Biochemist: The target is an ArpU family phage packaging/lysis transcriptional regulator from Lactobacillales, possibly a single domain of it: MLFDVSKYEVPSSNQIDIEKTTYNVGVFLKTYKSARNRVGEPSEPKTTTTFSLIPPTFSNQFNSTVENIVISNEEAIEEFNHLHNLFKRGMAGIEHPFKPDVTIRRKKIFFNRYVKGESIEAISYQVNHHRNVVSEESIEALVQFANALELTIKK

The starting design is an 87-residue minibinder: SPFESDKELLRSLLGEDADLSPAEYIERRIRRLAAKHQEFRRDAAEIRRALRSGRISPEDRRAAREALRLIYERMRSIEAQIAALRQ

Predicted structure:
Amino acid sequence: MLFDVSKYEVPSSNQIDIEKTTYNVGVFLKTYKSARNRVGEPSEPKTTTTFSLIPPTFSNQFNSTVENIVISNEEAIEEFNHLHNLFKRGMAGIEHPFKPDVTIRRKKIFFNRYVKGESIEAISYQVNHHRNVVSEESIEALVQFANALELTIKK
Amino acid sequence: SPFESDKELLRSLLGEDADLSPAEYIERRIRRLAAKHQEFRRDAAEIRRALRSGRISPEDRRAAREALRLIYERMRSIEAQIAALRQ
């Protein structure tokens, strides 16, 4: 089909499976962190584990099977740069429509919760907000990150 | 290593937002919305050209018309959002 109608659809928030979307984001972040660590290691040889949970538009890069492969330092840097650009795009999707301080808070909450793996309690002390606010904003930030990367899953 | 710590990465990611006044934040949002609106306008023009050609299948004509409907809805929503930000 010459025209991709889905490119223009807006997903309704009540149609999103939060648990499956969280898992997709988790797989992306694990892949990103692994790529980041590989470029920080001493040179040759580098080994990467590949697998695919990414929507079809990304699947060509990560293979549908899990395997260890040897890649050059240049390939590891290129992989990291690609994933880092995606990560930045996801982070840029986390925003409040009107309030920059809420945008900053949501990005901090997302990063500390899902990238660093900190507890809601630890984060609430760091951002000086109640646990309920942190919990609610972590989910909102996750959905915004996932929407920006097309990682949401519908119910 | 391209990054020393998660703290440095986070600071880098926040820098774009942390230096903006509320007015600058709103202006940046308007610029981003306007750019998306222009992208949709270009997409709509391409689809309209394809429909005028008459050389696409009935299935592709139906998909093209649905895409146009969705694009115009997105553009109207963007226009409303920009109007709200300018109040």

How does it sit?

Structural biologist: Every structure and binding outcome here is computed, with no experiment behind it. The binder has three helices. The first lays leucines against the target's Phe87, Met91, Ile104 and Phe111. The start of the second meets the target loop around Pro97, while its far end joins the third in holding the target's N-terminal segment, including Phe3 and Tyr8. Each mutant is compared with the parent, the best design so far.

Biochemist: What happens with Asp43 to Asn and Ile47 to Val, in the binder's second helix?

Structural biologist: Predicted affinity is about the same. Asn43 gives up the salt bridge to target Lys7 and the hydrogen bond to Tyr8 but still rests against that ring, and the smaller Val47 still reaches target Phe3. Those polar bonds seem dispensable. The parent stays.

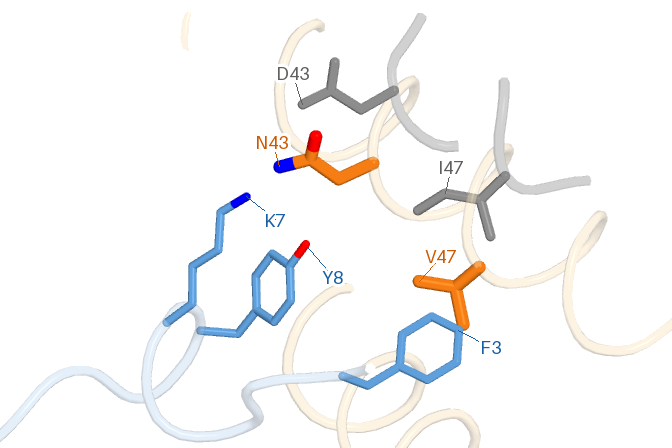
Asp43 to Asn and Ile47 to Val beside target Phe3, Lys7 and Tyr8, with old side chains gray, new ones orange and target residues blue. The close-ups each come from a single predicted structure, whose polar contacts are dashed; the description keeps to bonds found in a majority of the models.

Biochemist: And Ile71 to Asp, in the third helix?

Structural biologist: That is predicted to impair binding severely, and it is dropped. Ile71 lies against target Tyr8, whereas the mutant has no reliable placement on the target. Putting a carboxylate in a hydrophobic contact probably costs too much in lost hydration, though the binder's fold could also suffer.

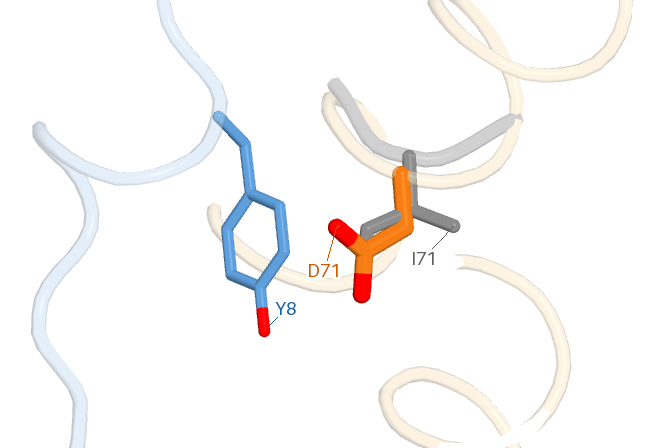
Ile71 to Asp near target Tyr8, with the mutant laid onto the parent's pose.

Biochemist: What about Asp60 to Gly, earlier in that helix?

Structural biologist: The modelled interface is about as good as before, so the parent stands. Asp60 hydrogen-bonds to the backbone of target Leu2 and touches Leu2 and Phe3. Glycine only grazes the area, and binder Pro2 loses target Phe80, apparently at little cost.

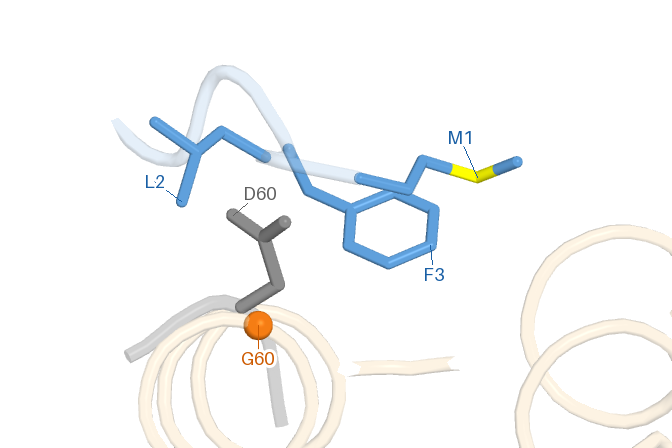
Asp60 to Gly with target Met1, Leu2 and Phe3.

Biochemist: Suppose the edit is Asp43 to Gln, on its own.

Structural biologist: It is computed to be neutral and is not kept. Glutamine preserves both the contact and the hydrogen bond with target Tyr8, but loses the Lys7 salt bridge, and binder Pro2 again leaves target Phe80. With the asparagine result, this suggests position 43 needs no charge.

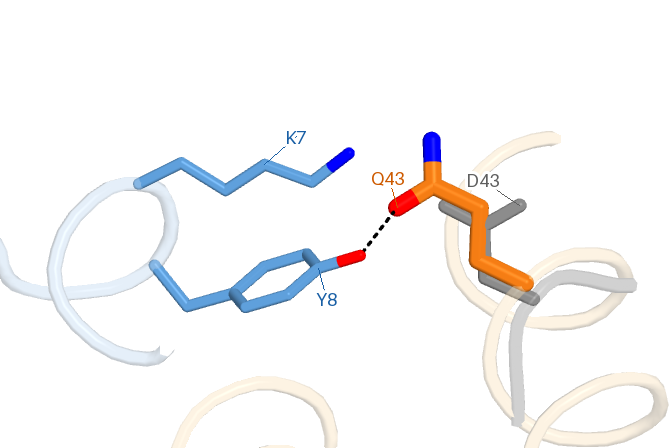
Asp43 to Gln by target Lys7 and Tyr8, with the old binder laid onto the new pose.

Biochemist: How does Ala18 to Glu fare, in the first helix?

Structural biologist: Predicted affinity rises, and this mutant becomes the parent. Alanine scarcely reaches target Ile104, while glutamate settles against it. No salt bridge appears, so the benefit may come from the longer side chain's methylenes covering a hydrophobic surface.

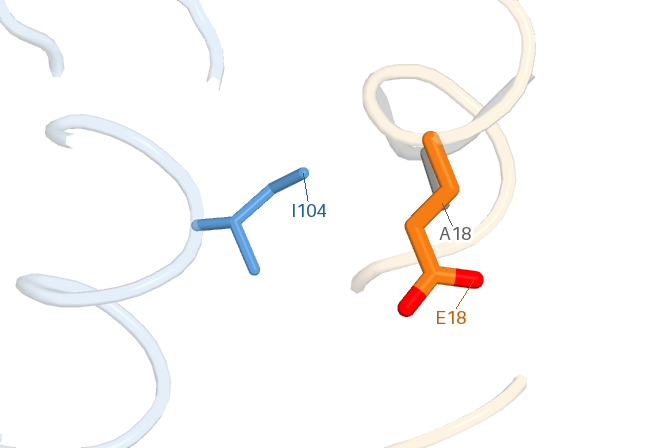
Ala18 to Glu next to target Ile104.

Biochemist: What does reversing a charge with Asp60 to Arg do?

Structural biologist: Predicted binding hardly moves, and Asp60 stays. Arginine trades the contacts with target Leu2 and Phe3 for Met1, which binder Glu59 stops touching. Elsewhere, binder Ala84 meets target Phe98. Since glycine is also tolerated, position 60 looks permissive.

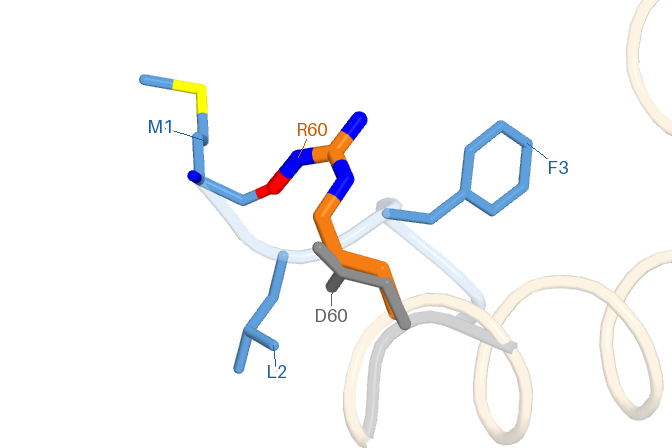
Arg replacing Asp60 near target Met1, Leu2 and Phe3, with the old binder laid onto the new pose.

Biochemist: And its neighbour, Glu59 to Gln?

Structural biologist: The mutant is expected to bind much like the parent, which remains. Glu59 leans on target Met1, and glutamine just brushes it. Binder Ala84 gains target Phe98, while binder Leu70 loses target Glu9. A chain terminus is often mobile, which may make Met1 a poor handhold.

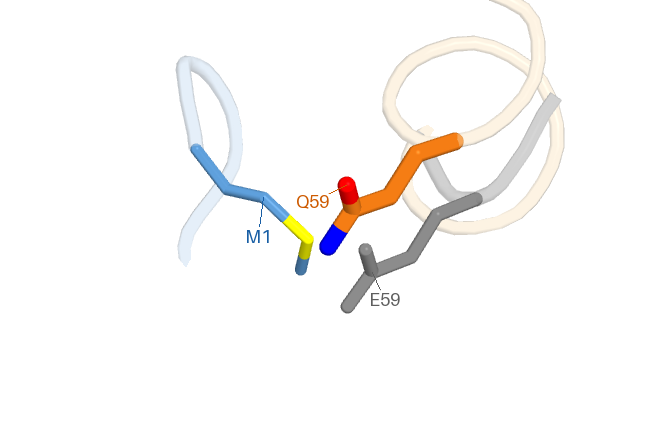
Glu59 to Gln alongside target Met1.

Biochemist: Take Leu10 to Ala with Leu13 to Glu, in the first helix.

Structural biologist: The modelled interface deteriorates, so both leucines stay. Ala10 still touches target Phe111. Leu13 lies among target Phe87, Met91 and Phe111, but Glu13 keeps only Phe87 and adds Lys88. Binder Leu14 and Glu18 lose target Ile104, and new contacts, including a salt bridge from binder Asp6 to target Lys33, do not compensate. Thinner hydrophobic cover is a plausible cause, but the edits cannot be separated.

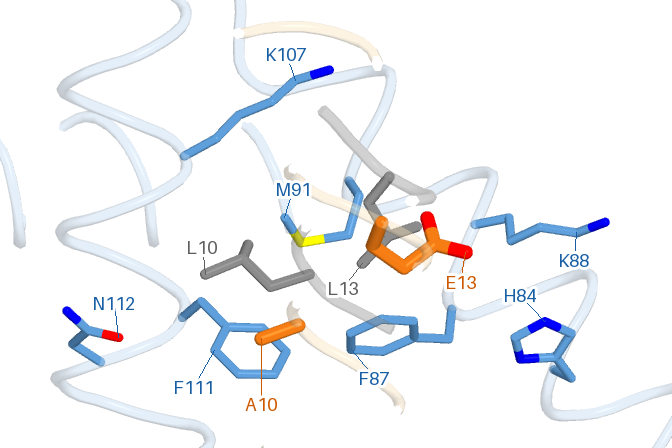
Leu10 to Ala and Leu13 to Glu, with target residues including Phe87, Lys88, Met91 and Phe111.

Biochemist: What about Tyr25 to Ser in the second helix, with Ala67 to Met in the third?

Structural biologist: Predicted affinity falls sharply, and the pair is discarded. In the parent, Tyr25 spans target Phe98, Lys99, Pro100 and Thr103, hydrogen-bonding to Thr103 and the His96 backbone, while Ala67 sits against target Tyr8. The mutant has no trustworthy bound model. Serine may be too short for the loop, methionine may crowd Tyr8, or both.

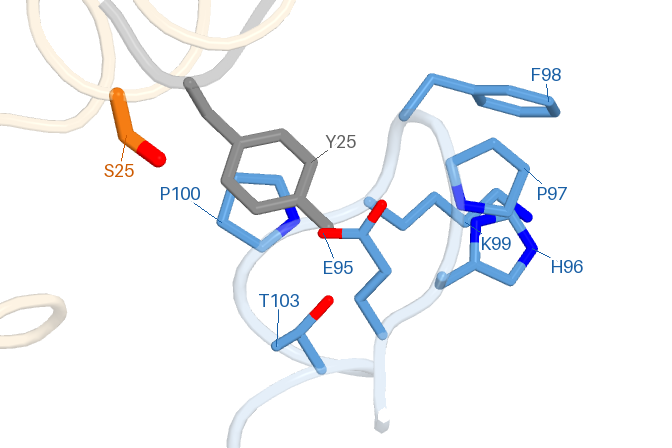
Tyr25 to Ser beside the target's Glu95 to Pro100 loop and Thr103.

Biochemist: And Leu70 to Val, in the third helix?

Structural biologist: The modelled interface holds steady, and the parent is retained. Valine touches target Tyr8 and Glu9 just as leucine does, so a shorter hydrophobic side chain seems sufficient.

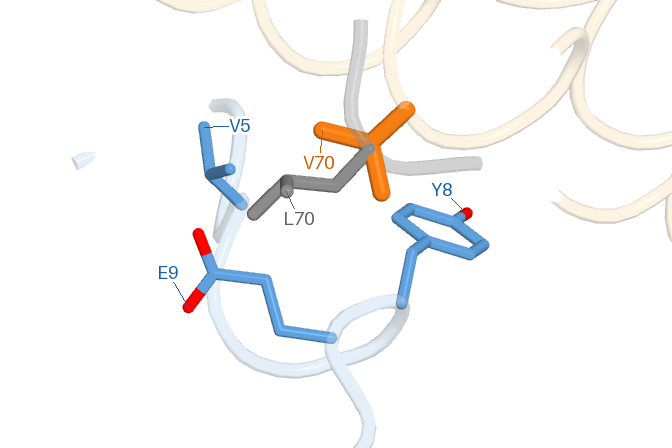
Leu70 to Val with target Val5, Tyr8 and Glu9.

Biochemist: How about Ala50 to Leu, in the second helix, together with Glu59 to Val?

Structural biologist: Together they are computed to make little difference, and neither is adopted. Leu50 meets target Phe3 as alanine does. Val59 lets go of target Met1 and finds no lasting partner, and binder Leu70 loses target Glu9. There appears to be room beside Phe3, with no evident reward for filling it.

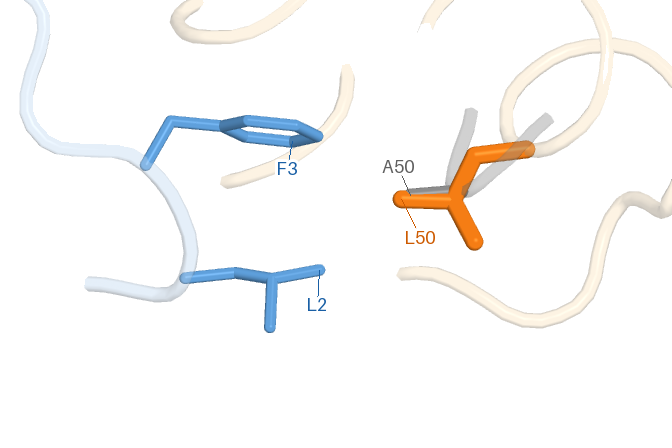
Ala50 to Leu near target Leu2 and Phe3.

Biochemist: What comes of Asp17 to Thr, in the first helix?

Structural biologist: It is predicted to improve binding and gives a new parent. Asp17 touches target Ile104 and forms a salt bridge with Lys107. Threonine gives up that bridge but nestles against Pro100, Thr103 and Ile104, while binder Leu70 loses target Glu9. An uncharged, methyl-bearing side chain probably suits this largely nonpolar patch better than a carboxylate.

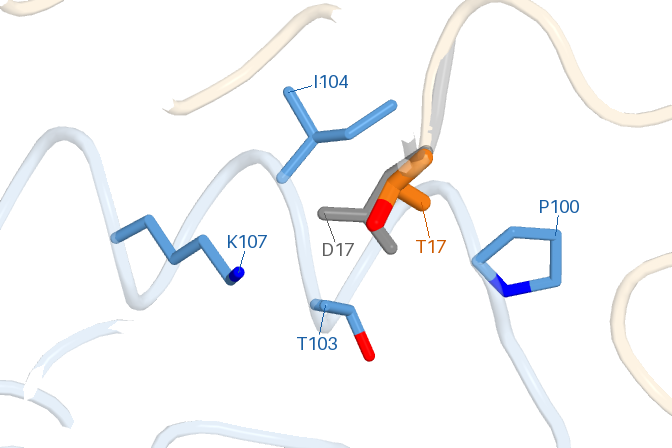
Asp17 to Thr among target Pro100, Thr103, Ile104 and Lys107.

Biochemist: And Glu4 to Gln, in the binder's opening loop, with Leu85 to Asn, at the end of its third helix?

Structural biologist: This mutant is expected to be a stronger binder, and both edits carry forward. Position 4 has no persistent target contact either way. Leu85 rests on target Phe98, whereas Asn85 hydrogen-bonds to the backbone of Pro97. That bond could steady the loop, but neither edit is tested alone, and removing the charge at position 4 may also matter.

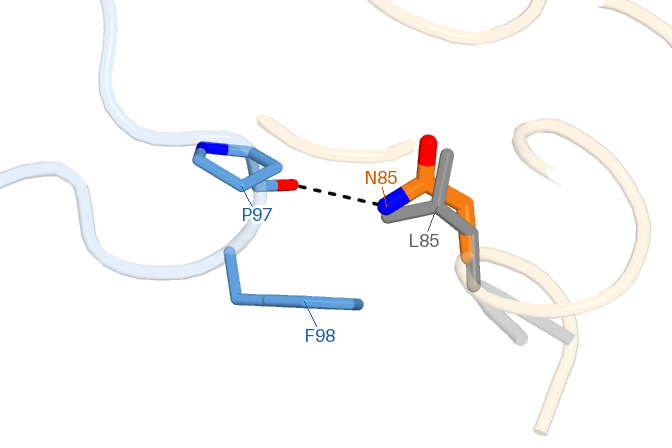
Leu85 to Asn by target Pro97 and Phe98.

Biochemist: What does Leu10 to Tyr do?

Structural biologist: It is computed to be unfavorable, so leucine stays. Tyrosine keeps target Phe111 and adds Lys108, but binder Leu14 loses target Ile104 and binder Thr17 loses Pro100. Binder Leu9 gains target Tyr32 and binder Arg32 pairs with target Glu95, without making up the difference. The bulkier ring may shift the first helix out of its seat.

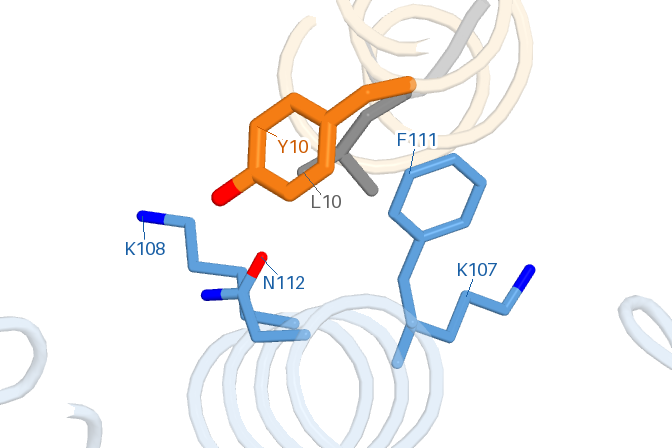
Leu10 to Tyr with target Lys107, Lys108, Phe111 and Asn112.

Biochemist: And Arg29 to Ala, in the second helix?

Structural biologist: The mutant is expected to be a weaker binder and is set aside. Arg29 lies along target Glu95 and Pro97, with a salt bridge to the former and a hydrogen bond to the latter's backbone. Alanine touches only Phe98. Binder Tyr25 also loses its packing against target Thr103, and Asn85 its bond to Pro97. Although binder Arg32 picks up Glu95, Arg29 seems to organize this loop's contacts in a way the substitute bridge cannot.

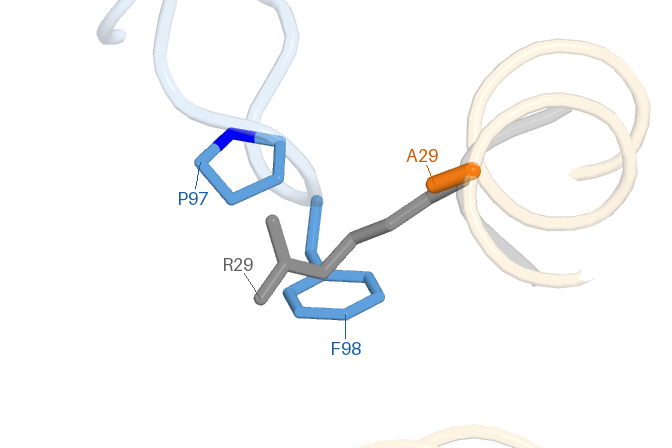
Arg29 to Ala near target Pro97 and Phe98, with the old binder laid onto the new pose.

Biochemist: What about Asp6 to Asn, in the first helix?

Structural biologist: Predicted affinity stays level, and so the parent is kept. The salt bridge to target Arg36 becomes a hydrogen bond, contacts with Phe111 and Lys116 persist, and binder Arg32 pairs with target Glu95. A neutral polar group appears adequate.

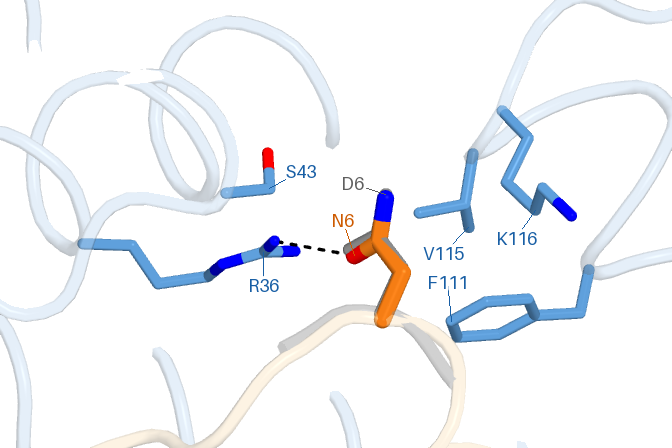
Asp6 to Asn with target residues including Arg36, Phe111 and Lys116.

Biochemist: Which design comes out best overall?

Structural biologist: The one carrying Glu4 to Gln, Asp17 to Thr, Ala18 to Glu and Leu85 to Asn. It is predicted to bind far better than the start, with a confidently modelled interface: SPFQSDKELLRSLLGETEDLSPAEYIERRIRRLAAKHQEFRRDAAEIRRALRSGRISPEDRRAAREALRLIYERMRSIEAQIAANRQ

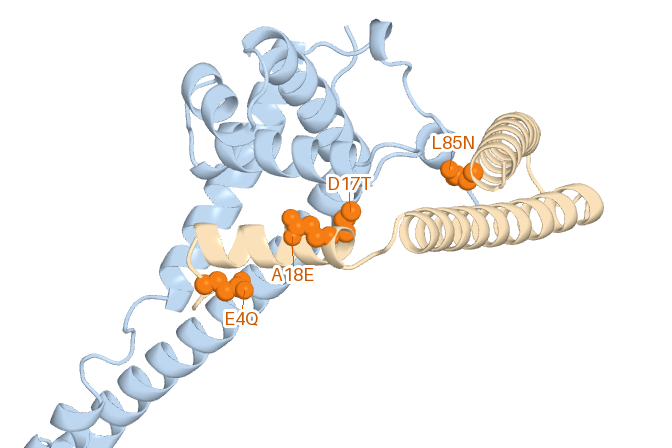
The final complex, with the target pale blue, the binder pale orange and side chains that differ from the start as orange spheres.

Biochemist: So what does this target want from a binder?

Structural biologist: The predictions favor holding three regions. Along target Phe87, Met91, Ile104 and Phe111, they favor keeping the first helix's leucines, notably 10 and 13, with threonine at 17 and the reach of glutamate at 18 to cover Ile104. At the target's Glu95 to Pro100 loop, they favor Arg29 for its salt bridge and backbone hydrogen bond. Tyr25 and Asn85 also look useful there, though each is judged only within a paired edit. Against target Tyr8, they favor a hydrophobic side chain such as isoleucine at binder position 71.

Binder positions 6, 43, 47, 50, 59, 60 and 70 tolerate the substitutions tried, and the salt bridges from 6, 17 and 43 appear expendable. The predictions argue against aspartate at 71, tyrosine at 10 and alanine at 29, and against combining Ala10 with Glu13, or Ser25 with Met67.